Stepwise mutation of a minibinder against a UPF0033 domain-containing protein

The target was a UPF0033 domain-containing protein, modelled with this sequence: MKYNLNVKHLFCPMSVIRLSEMIKKIKINDTIEILTTDTGVLHDISAWCKVHGHQVILVNQKTNEIIIFVEKTG

The starting binder was a helical design of 72 residues: SRIRRAIRRFRANLRLQPETVEFSPGERRRLRALIEALERAPDTLEAQRRAWASALPDIPVEFFDRALRRLQ

In silico complex, binder last:
């Protein structure tokens, strides 16, 4: 399954709060496409995924936004 | 203080219109619980970090630390 998560406009820790909630309700090998405009969020998501054993499989940087592809792997 | 500014930022996120961000009921409950825990805790970093860990045991307190550093 593929899911979408918009964390634009949020105070940066909210990105990992929202990701943690979604991870609870999806299955291993499901993917989440995370939309942000903030490179700090990219670093937070990457760090959180590493701690929890999930994989950042792709990062697509555009002029005004970043799309982060995360796979639940544990 | 940066702690008070962080709490204001969390409250601002809770007040965002659904068109901007649509929080689930679970997300709203967690965010509200976090805000209330931070508000009750003494205005020291140690107490605030404990409030974070209590409200969000699944999110390392280092994420709060990073957020505070970014508020400057």
């Amino acid at each position: 399954m593929k899911y979408n998560l918009n964390v634009k406009h949020l105070f940066c820790p909210m990105s990992v709060i929202r990701l943690s909630e979604m991870i609870k309700k999806i299955k291993i090998n499901d993917t989440i496409e995370i939309l942000t405009t903030d490179t700090g969020v990219l670093h937070d998501i990457s760090a959180w995924c590493k701690v929890h054993g999930h994989q950042v499989i792709l990062v697509n940087q555009k002029t005004n936004e970043i799309i982060i592809f995360v796979e639940k792997t544990g | 203080s940066r702690i008070r500014r962080a709490i204001r930022r969390f409250r601002a996120n809770l007040r965002l219109q659904p068109e901007t961000v649509e929080f689930s009921p679970g997300e709203r409950r967690r965010l509200r619980a976090l805000i209330e825990a931070l508000e009750r805790a003494p205005d020291t970093l140690e107490a605030q970090r404990r409030a974070w860990a209590s409200a969000l045991p699944d999110i390392p307190v280092e994420f709060f630390d990073r957020a505070l550093r970014r508020l400057q």

The site centred on a target loop carrying L10, F11, C12 and P13. The following helix added nonpolar M14, V16 and I17, then charged R18 and E21, and another target helix contributed D44, A47, W48 and H52. Every structure and binding outcome described here was computed, and none came from an experiment.

1. The first step combined two binder mutations, F to Q at position 10 in helix 1 and F to L at position 23 in the following loop. F10 had rested against target F11, P13 and M14, and F23 against target L10, M14 and R18. Predicted affinity rose, and the variant became the current lead. Q10 made no lasting contact and L23 kept only target M14, but binder Q17 now reached target L10 and the backbone of H9. Smaller side chains may have let this region settle differently, though neither mutation was tested alone.

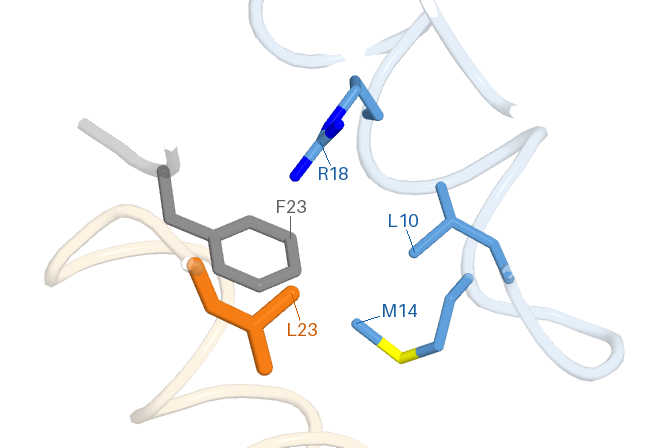
F to L at binder position 23, with the old side chain in gray, the new one in orange and target L10, M14 and R18 in blue. The close-ups each come from a single predicted structure, whose polar contacts are dashed; the description keeps to bonds found in a majority of the models.

2. In helix 3, W to V at position 52 replaced a ring that lay against target C12 and P13. Predicted binding was greatly reduced, and the current lead stood. The variant could not be placed reliably on the target. Valine was probably too short to fill the space beside the target loop.

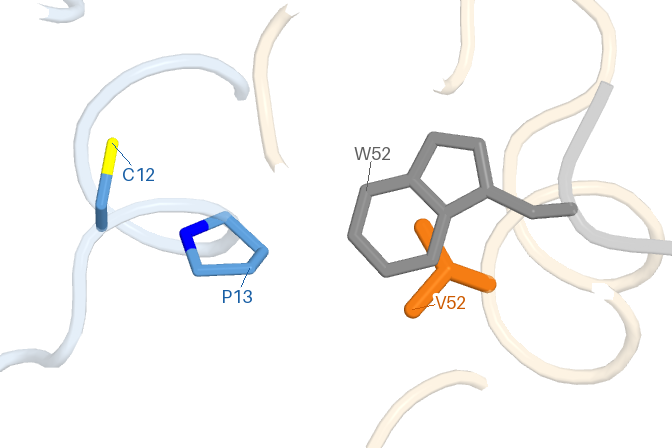
W to V at binder position 52, beside target C12 and P13.

3. This step made L to A at position 14, L to D at position 23 and E to D at position 27. Binder L14 had grazed target C12 and P13, L23 had touched target M14, and E27 in helix 2 had formed a salt bridge with target R18. Predicted affinity fell steeply, and all three were discarded. No dependable bound structure emerged. A charge beside methionine or a shorter reach toward arginine could have hurt, but the effects could not be separated.

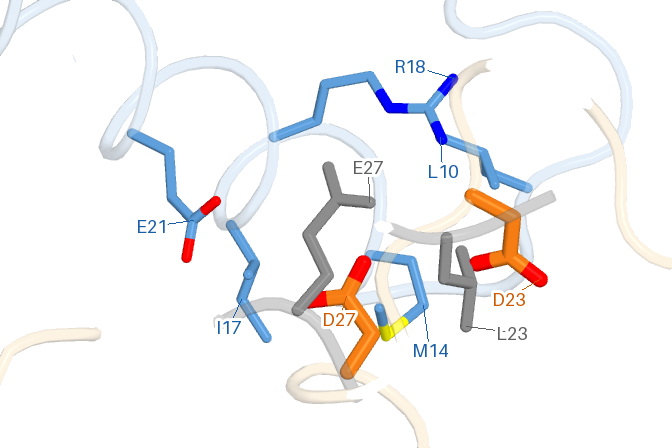
E to D at binder position 27 and L to D at position 23, laid onto the earlier pose near target M14, R18 and E21.

4. Next came Q to E at position 17 and L to I at position 23. Q17, in helix 1, had hydrogen-bonded to the backbone of target H9 and F11 and touched L10, F11 and M14, while binder L23 also met target M14. The variant was predicted to bind far more weakly and was dropped. Its placement was uncertain. Glutamate lacks the hydrogen-bond donor of glutamine's side chain, a plausible cause, although isoleucine may also have fitted poorly.

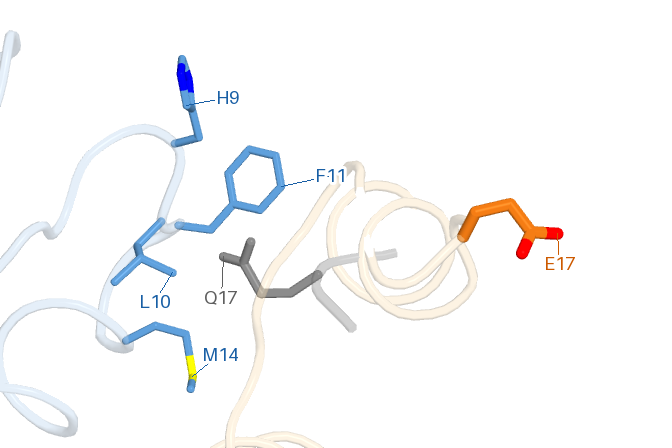
Q to E at binder position 17, laid onto the earlier pose with target H9, L10, F11 and M14.

5. In helix 4, F to Y at position 63 added a hydroxyl to a ring sitting among target C12, V16, D44, A47 and W48. Predicted affinity fell, so F63 stayed. Tyrosine lost the C12 contact but hydrogen-bonded to the backbone of target D44 and W48. Those bonds may not have repaid the cost of stripping water from the hydroxyl.

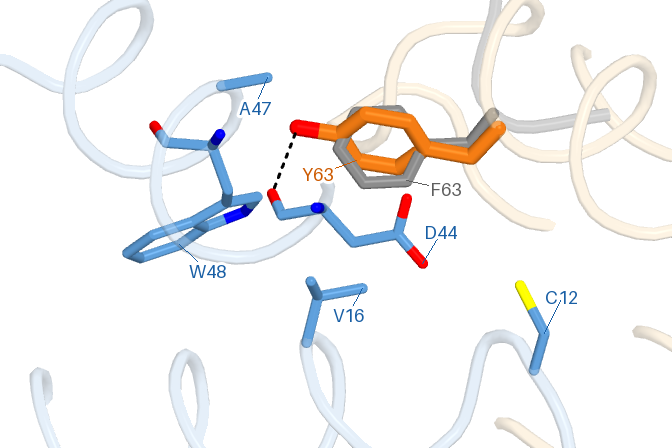
F to Y at binder position 63, among target C12, V16, D44, A47 and W48.

6. The mutation L to I at position 14 altered a helix 1 residue that only brushed target C12 and P13. Predicted binding was reduced, and leucine was retained. I14 made firmer contact with target P13, while binder W52 lost target C12. Isoleucine branches close to the backbone and may have suited this helix less well, despite the closer contact.

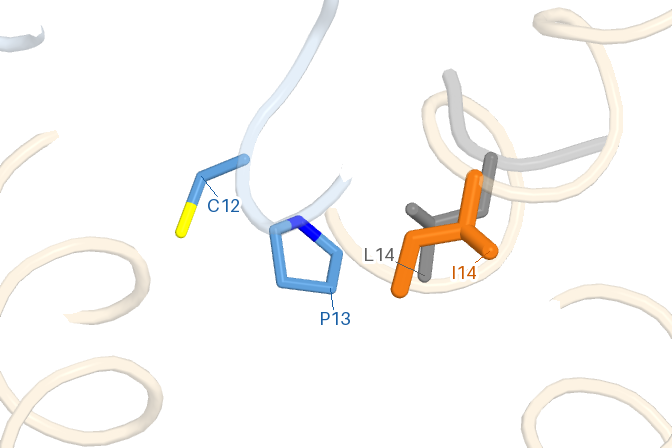
L to I at binder position 14, next to target C12 and P13.

7. Two mutations followed, E to Y at position 22 and E to T at position 27. Both glutamates had engaged target R18, the loop residue E22 through its backbone and E27 through a salt bridge. Predicted affinity fell sharply, leaving the current lead in place. No reliable complex was obtained. Removing the charge opposite R18 was a likely contributor, though tyrosine's part was unknown.

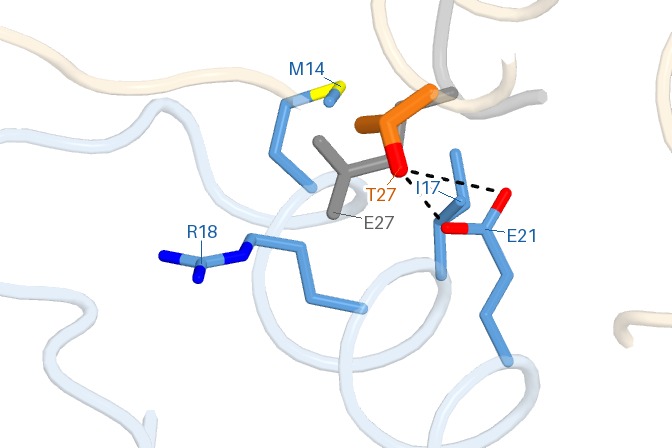
E to T at binder position 27, with target M14, I17, R18 and E21.

8. With L to K at position 14, the leucine at the edge of target C12 and P13 became a charged residue. This design was predicted to bind much more weakly and was set aside. It had no well-defined position on the target. Since isoleucine also did worse, L14 may have supported the binder's own fold, where both shape and nonpolar character would matter.

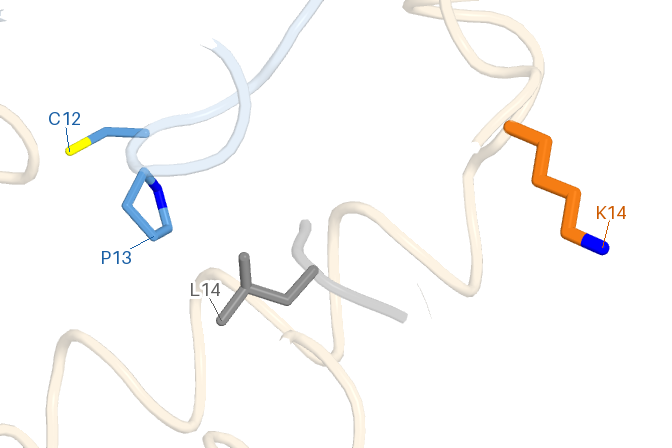
L to K at binder position 14, laid onto the earlier pose beside target C12 and P13.

9. This step joined Q to F at position 10, S to A at position 54 in helix 3 and F to I at position 63. Neither Q10 nor S54 had touched the target consistently, whereas F63 had met target C12, V16, D44, A47 and W48. Predicted binding was greatly improved, and all three entered the current lead. The restored F10 lay against target C12 and P13, I63 kept target V16 and D44, and A54 made no lasting contact. Binder D58 and P60 now engaged target W48. Renewed cover for the target loop and a better fit around W48 were both plausible, but no single mutation could be credited.

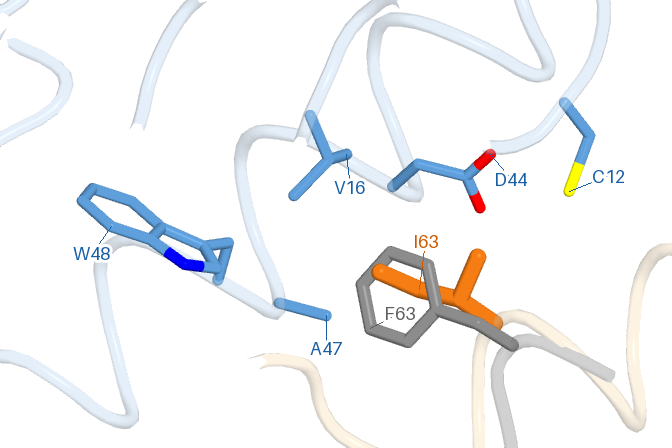
F to I at binder position 63, with target C12, V16, D44, A47 and W48.

10. The next pair was L to F at position 34 in helix 2 and I to L at position 63. L34 had touched target P13, and I63 target V16 and D44. Predicted binding was essentially unchanged, and the pair was not adopted. F34 still met target P13, while L63 kept only target D44. Contacts gained around the target loop may have offset losses along the adjoining helix.

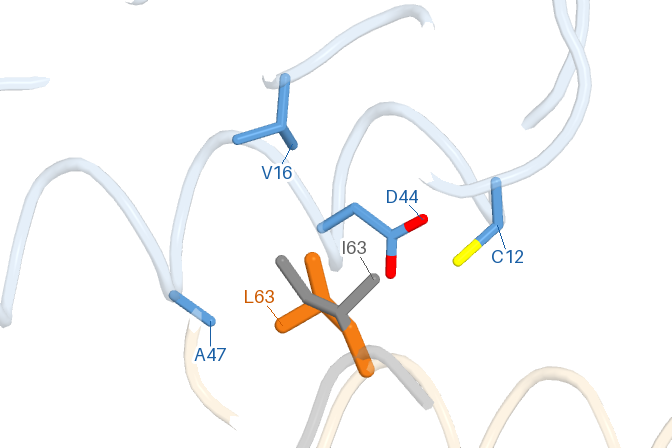
I to L at binder position 63, near target C12, V16, D44 and A47.

11. A single mutation, E to L at position 27, replaced the glutamate that lay across target M14, I17 and R18 and paired with R18's charge. Predicted affinity fell by a wide margin, so E27 remained. The binder shifted, leaving L27 against target I17 and E21. This suggested that the salt bridge had helped hold the binder in register, which a nonpolar side chain could not do.

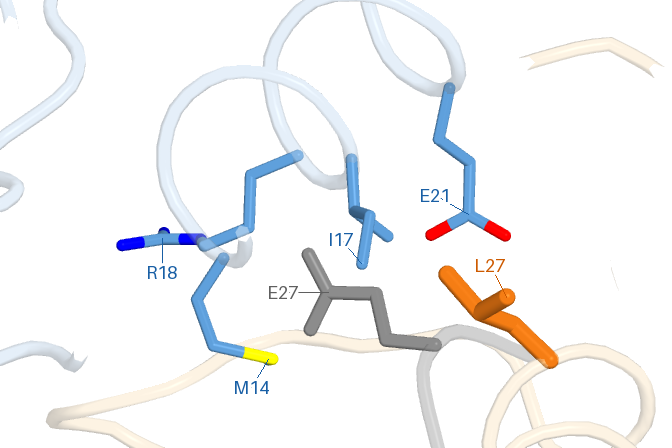
E to L at binder position 27, beside target M14, I17, R18 and E21.

12. Three mutations came together: L to M at position 23, E to K at position 27 and R to M at position 30. L23 had touched target M14, and E27 had paired with target R18. R30, in helix 2, had contacted target I17, hydrogen-bonded to S20 and formed a salt bridge with E21. The variant was predicted to bind far more weakly and was rejected. The binder moved, M23 only grazed the target, and M30 lost regular contact. K27 paired with target E21 but sat near the positive charge of target K24. The new salt bridge apparently could not make up for what was lost.

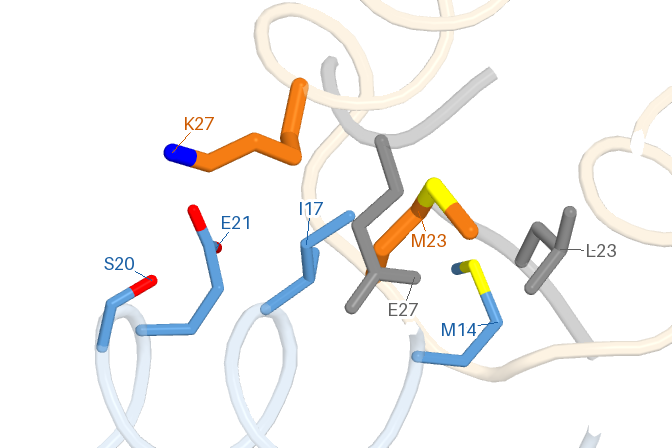
E to K at binder position 27 and L to M at position 23, with the old binder laid onto the new pose near target M14, I17, S20 and E21.

13. This step introduced F to Y at position 10 and E to Y at position 27. F10 had covered target C12 and P13, and E27 had spanned target M14, I17 and R18. Predicted binding was strongly reduced, and neither was kept. Y10 added contact with target F11 and a hydrogen bond to the C12 backbone. Y27 kept the same neighbours without the salt bridge, and binder N13 and V21 lost contacts with the target loop. The missing charge was again a likely cause, although Y10 could have contributed.

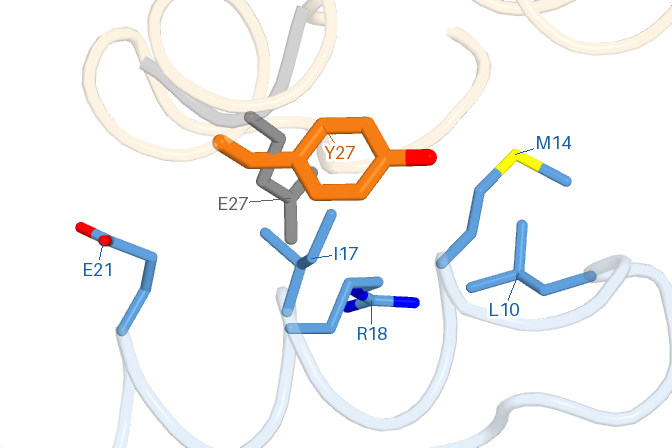
E to Y at binder position 27, with target L10, M14, I17, R18 and E21.

14. In helix 3, W to F at position 52 changed the ring resting on target P13. Predicted affinity rose, making this the current lead. F52 still touched target P13, and binder E27 lost target M14, so the contacts did not explain the gain. Taken with the valine result, it suggested that the space suited an aromatic ring, with phenylalanine fitting more easily than tryptophan.

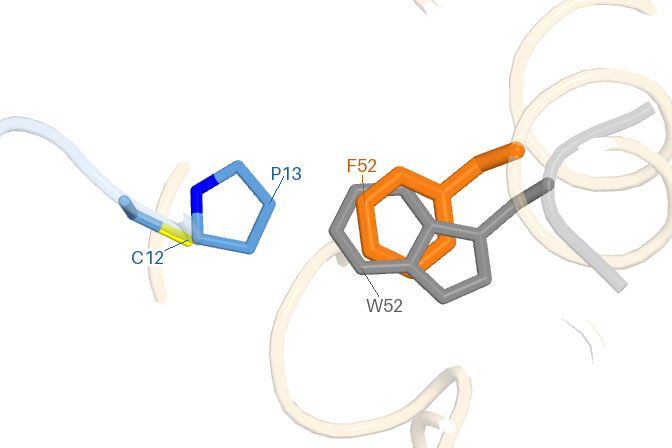
W to F at binder position 52, beside target C12 and P13.

15. The mutation D to K at position 58 reversed the charge of a loop residue whose backbone hydrogen-bonded to target W48 and H52. Predicted affinity stayed about level, and D58 was retained. K58 kept the bond to target H52 and leaned against that residue, but lost the bond to W48. Charge probably mattered little because this position acted mainly through its backbone.

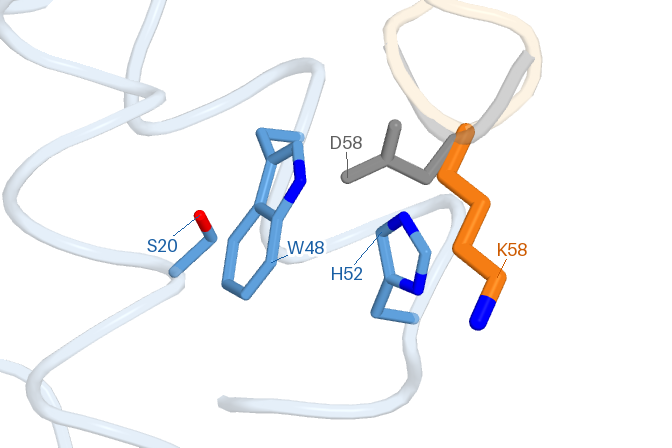
D to K at binder position 58, near target S20, W48 and H52.

16. This step made N to G at position 13, G to S at position 26 and E to P at position 27. N13 had touched target F11, G26 had skimmed target E21, and E27 had paired with target R18 while its backbone hydrogen-bonded to target E21. Predicted affinity fell steeply, and the current lead was kept. G13 scarcely reached target F11, S26 hydrogen-bonded to target E21, and P27 touched target R18 and E21 with no salt bridge. Binder Q17 and E22 also lost hydrogen bonds. Proline has neither a charge nor a backbone NH, which may have explained part of the loss, and glycine may have loosened helix 1.

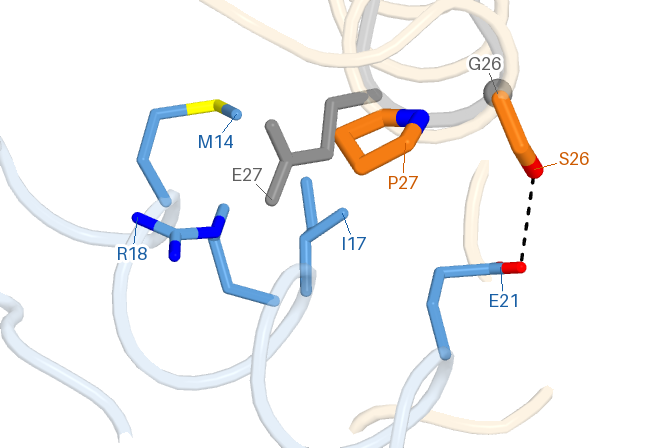
E to P at binder position 27 and G to S at position 26, with target M14, I17, R18 and E21.

The best design overall was the one from step 14: SRIRRAIRRFRANLRLQPETVELSPGERRRLRALIEALERAPDTLEAQRRAFAAALPDIPVEIFDRALRRLQ

It was predicted to bind much more tightly than the start. It carried F to L at position 23, W to F at position 52, S to A at position 54 and F to I at position 63, while position 10 had returned to phenylalanine.

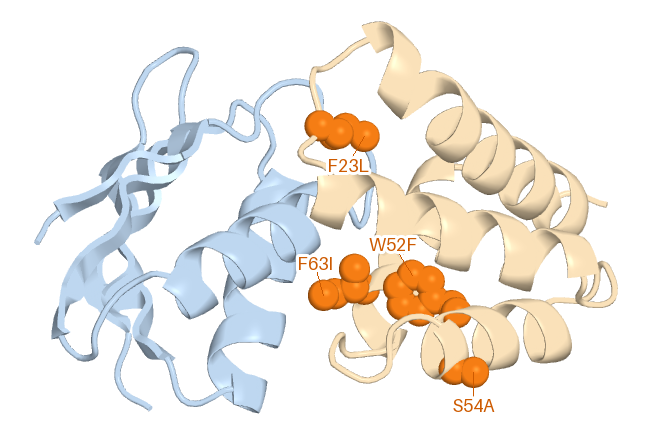
The final complex, with the target in pale blue, the binder in pale orange and the side chains that differ from the start as orange spheres.

For this target, the predictions favored nonpolar cover over C12, P13 and M14, supplied by binder F10, L23, L31, L34 and F52. Position 52 did best with phenylalanine, and position 14 with leucine despite its slight contact. At position 63, facing target D44, isoleucine or leucine appeared in the best-faring designs, although neither was tested alone.

Around that patch, the predictions favored specific polar partners. The clearest was binder E27 opposite target R18, since every variant that replaced it fared far worse, including one with no other mutation. Binder Q17 hydrogen-bonded to the target loop's backbone and R30 to target S20, while R66 and R70, never varied, paired with target D44 and D38. The changes to avoid were loss of glutamate at binder position 27, a small side chain such as valine at 52, lysine or isoleucine at 14, and tyrosine at 63. An added hydrogen bond or contact did not by itself mean tighter predicted binding.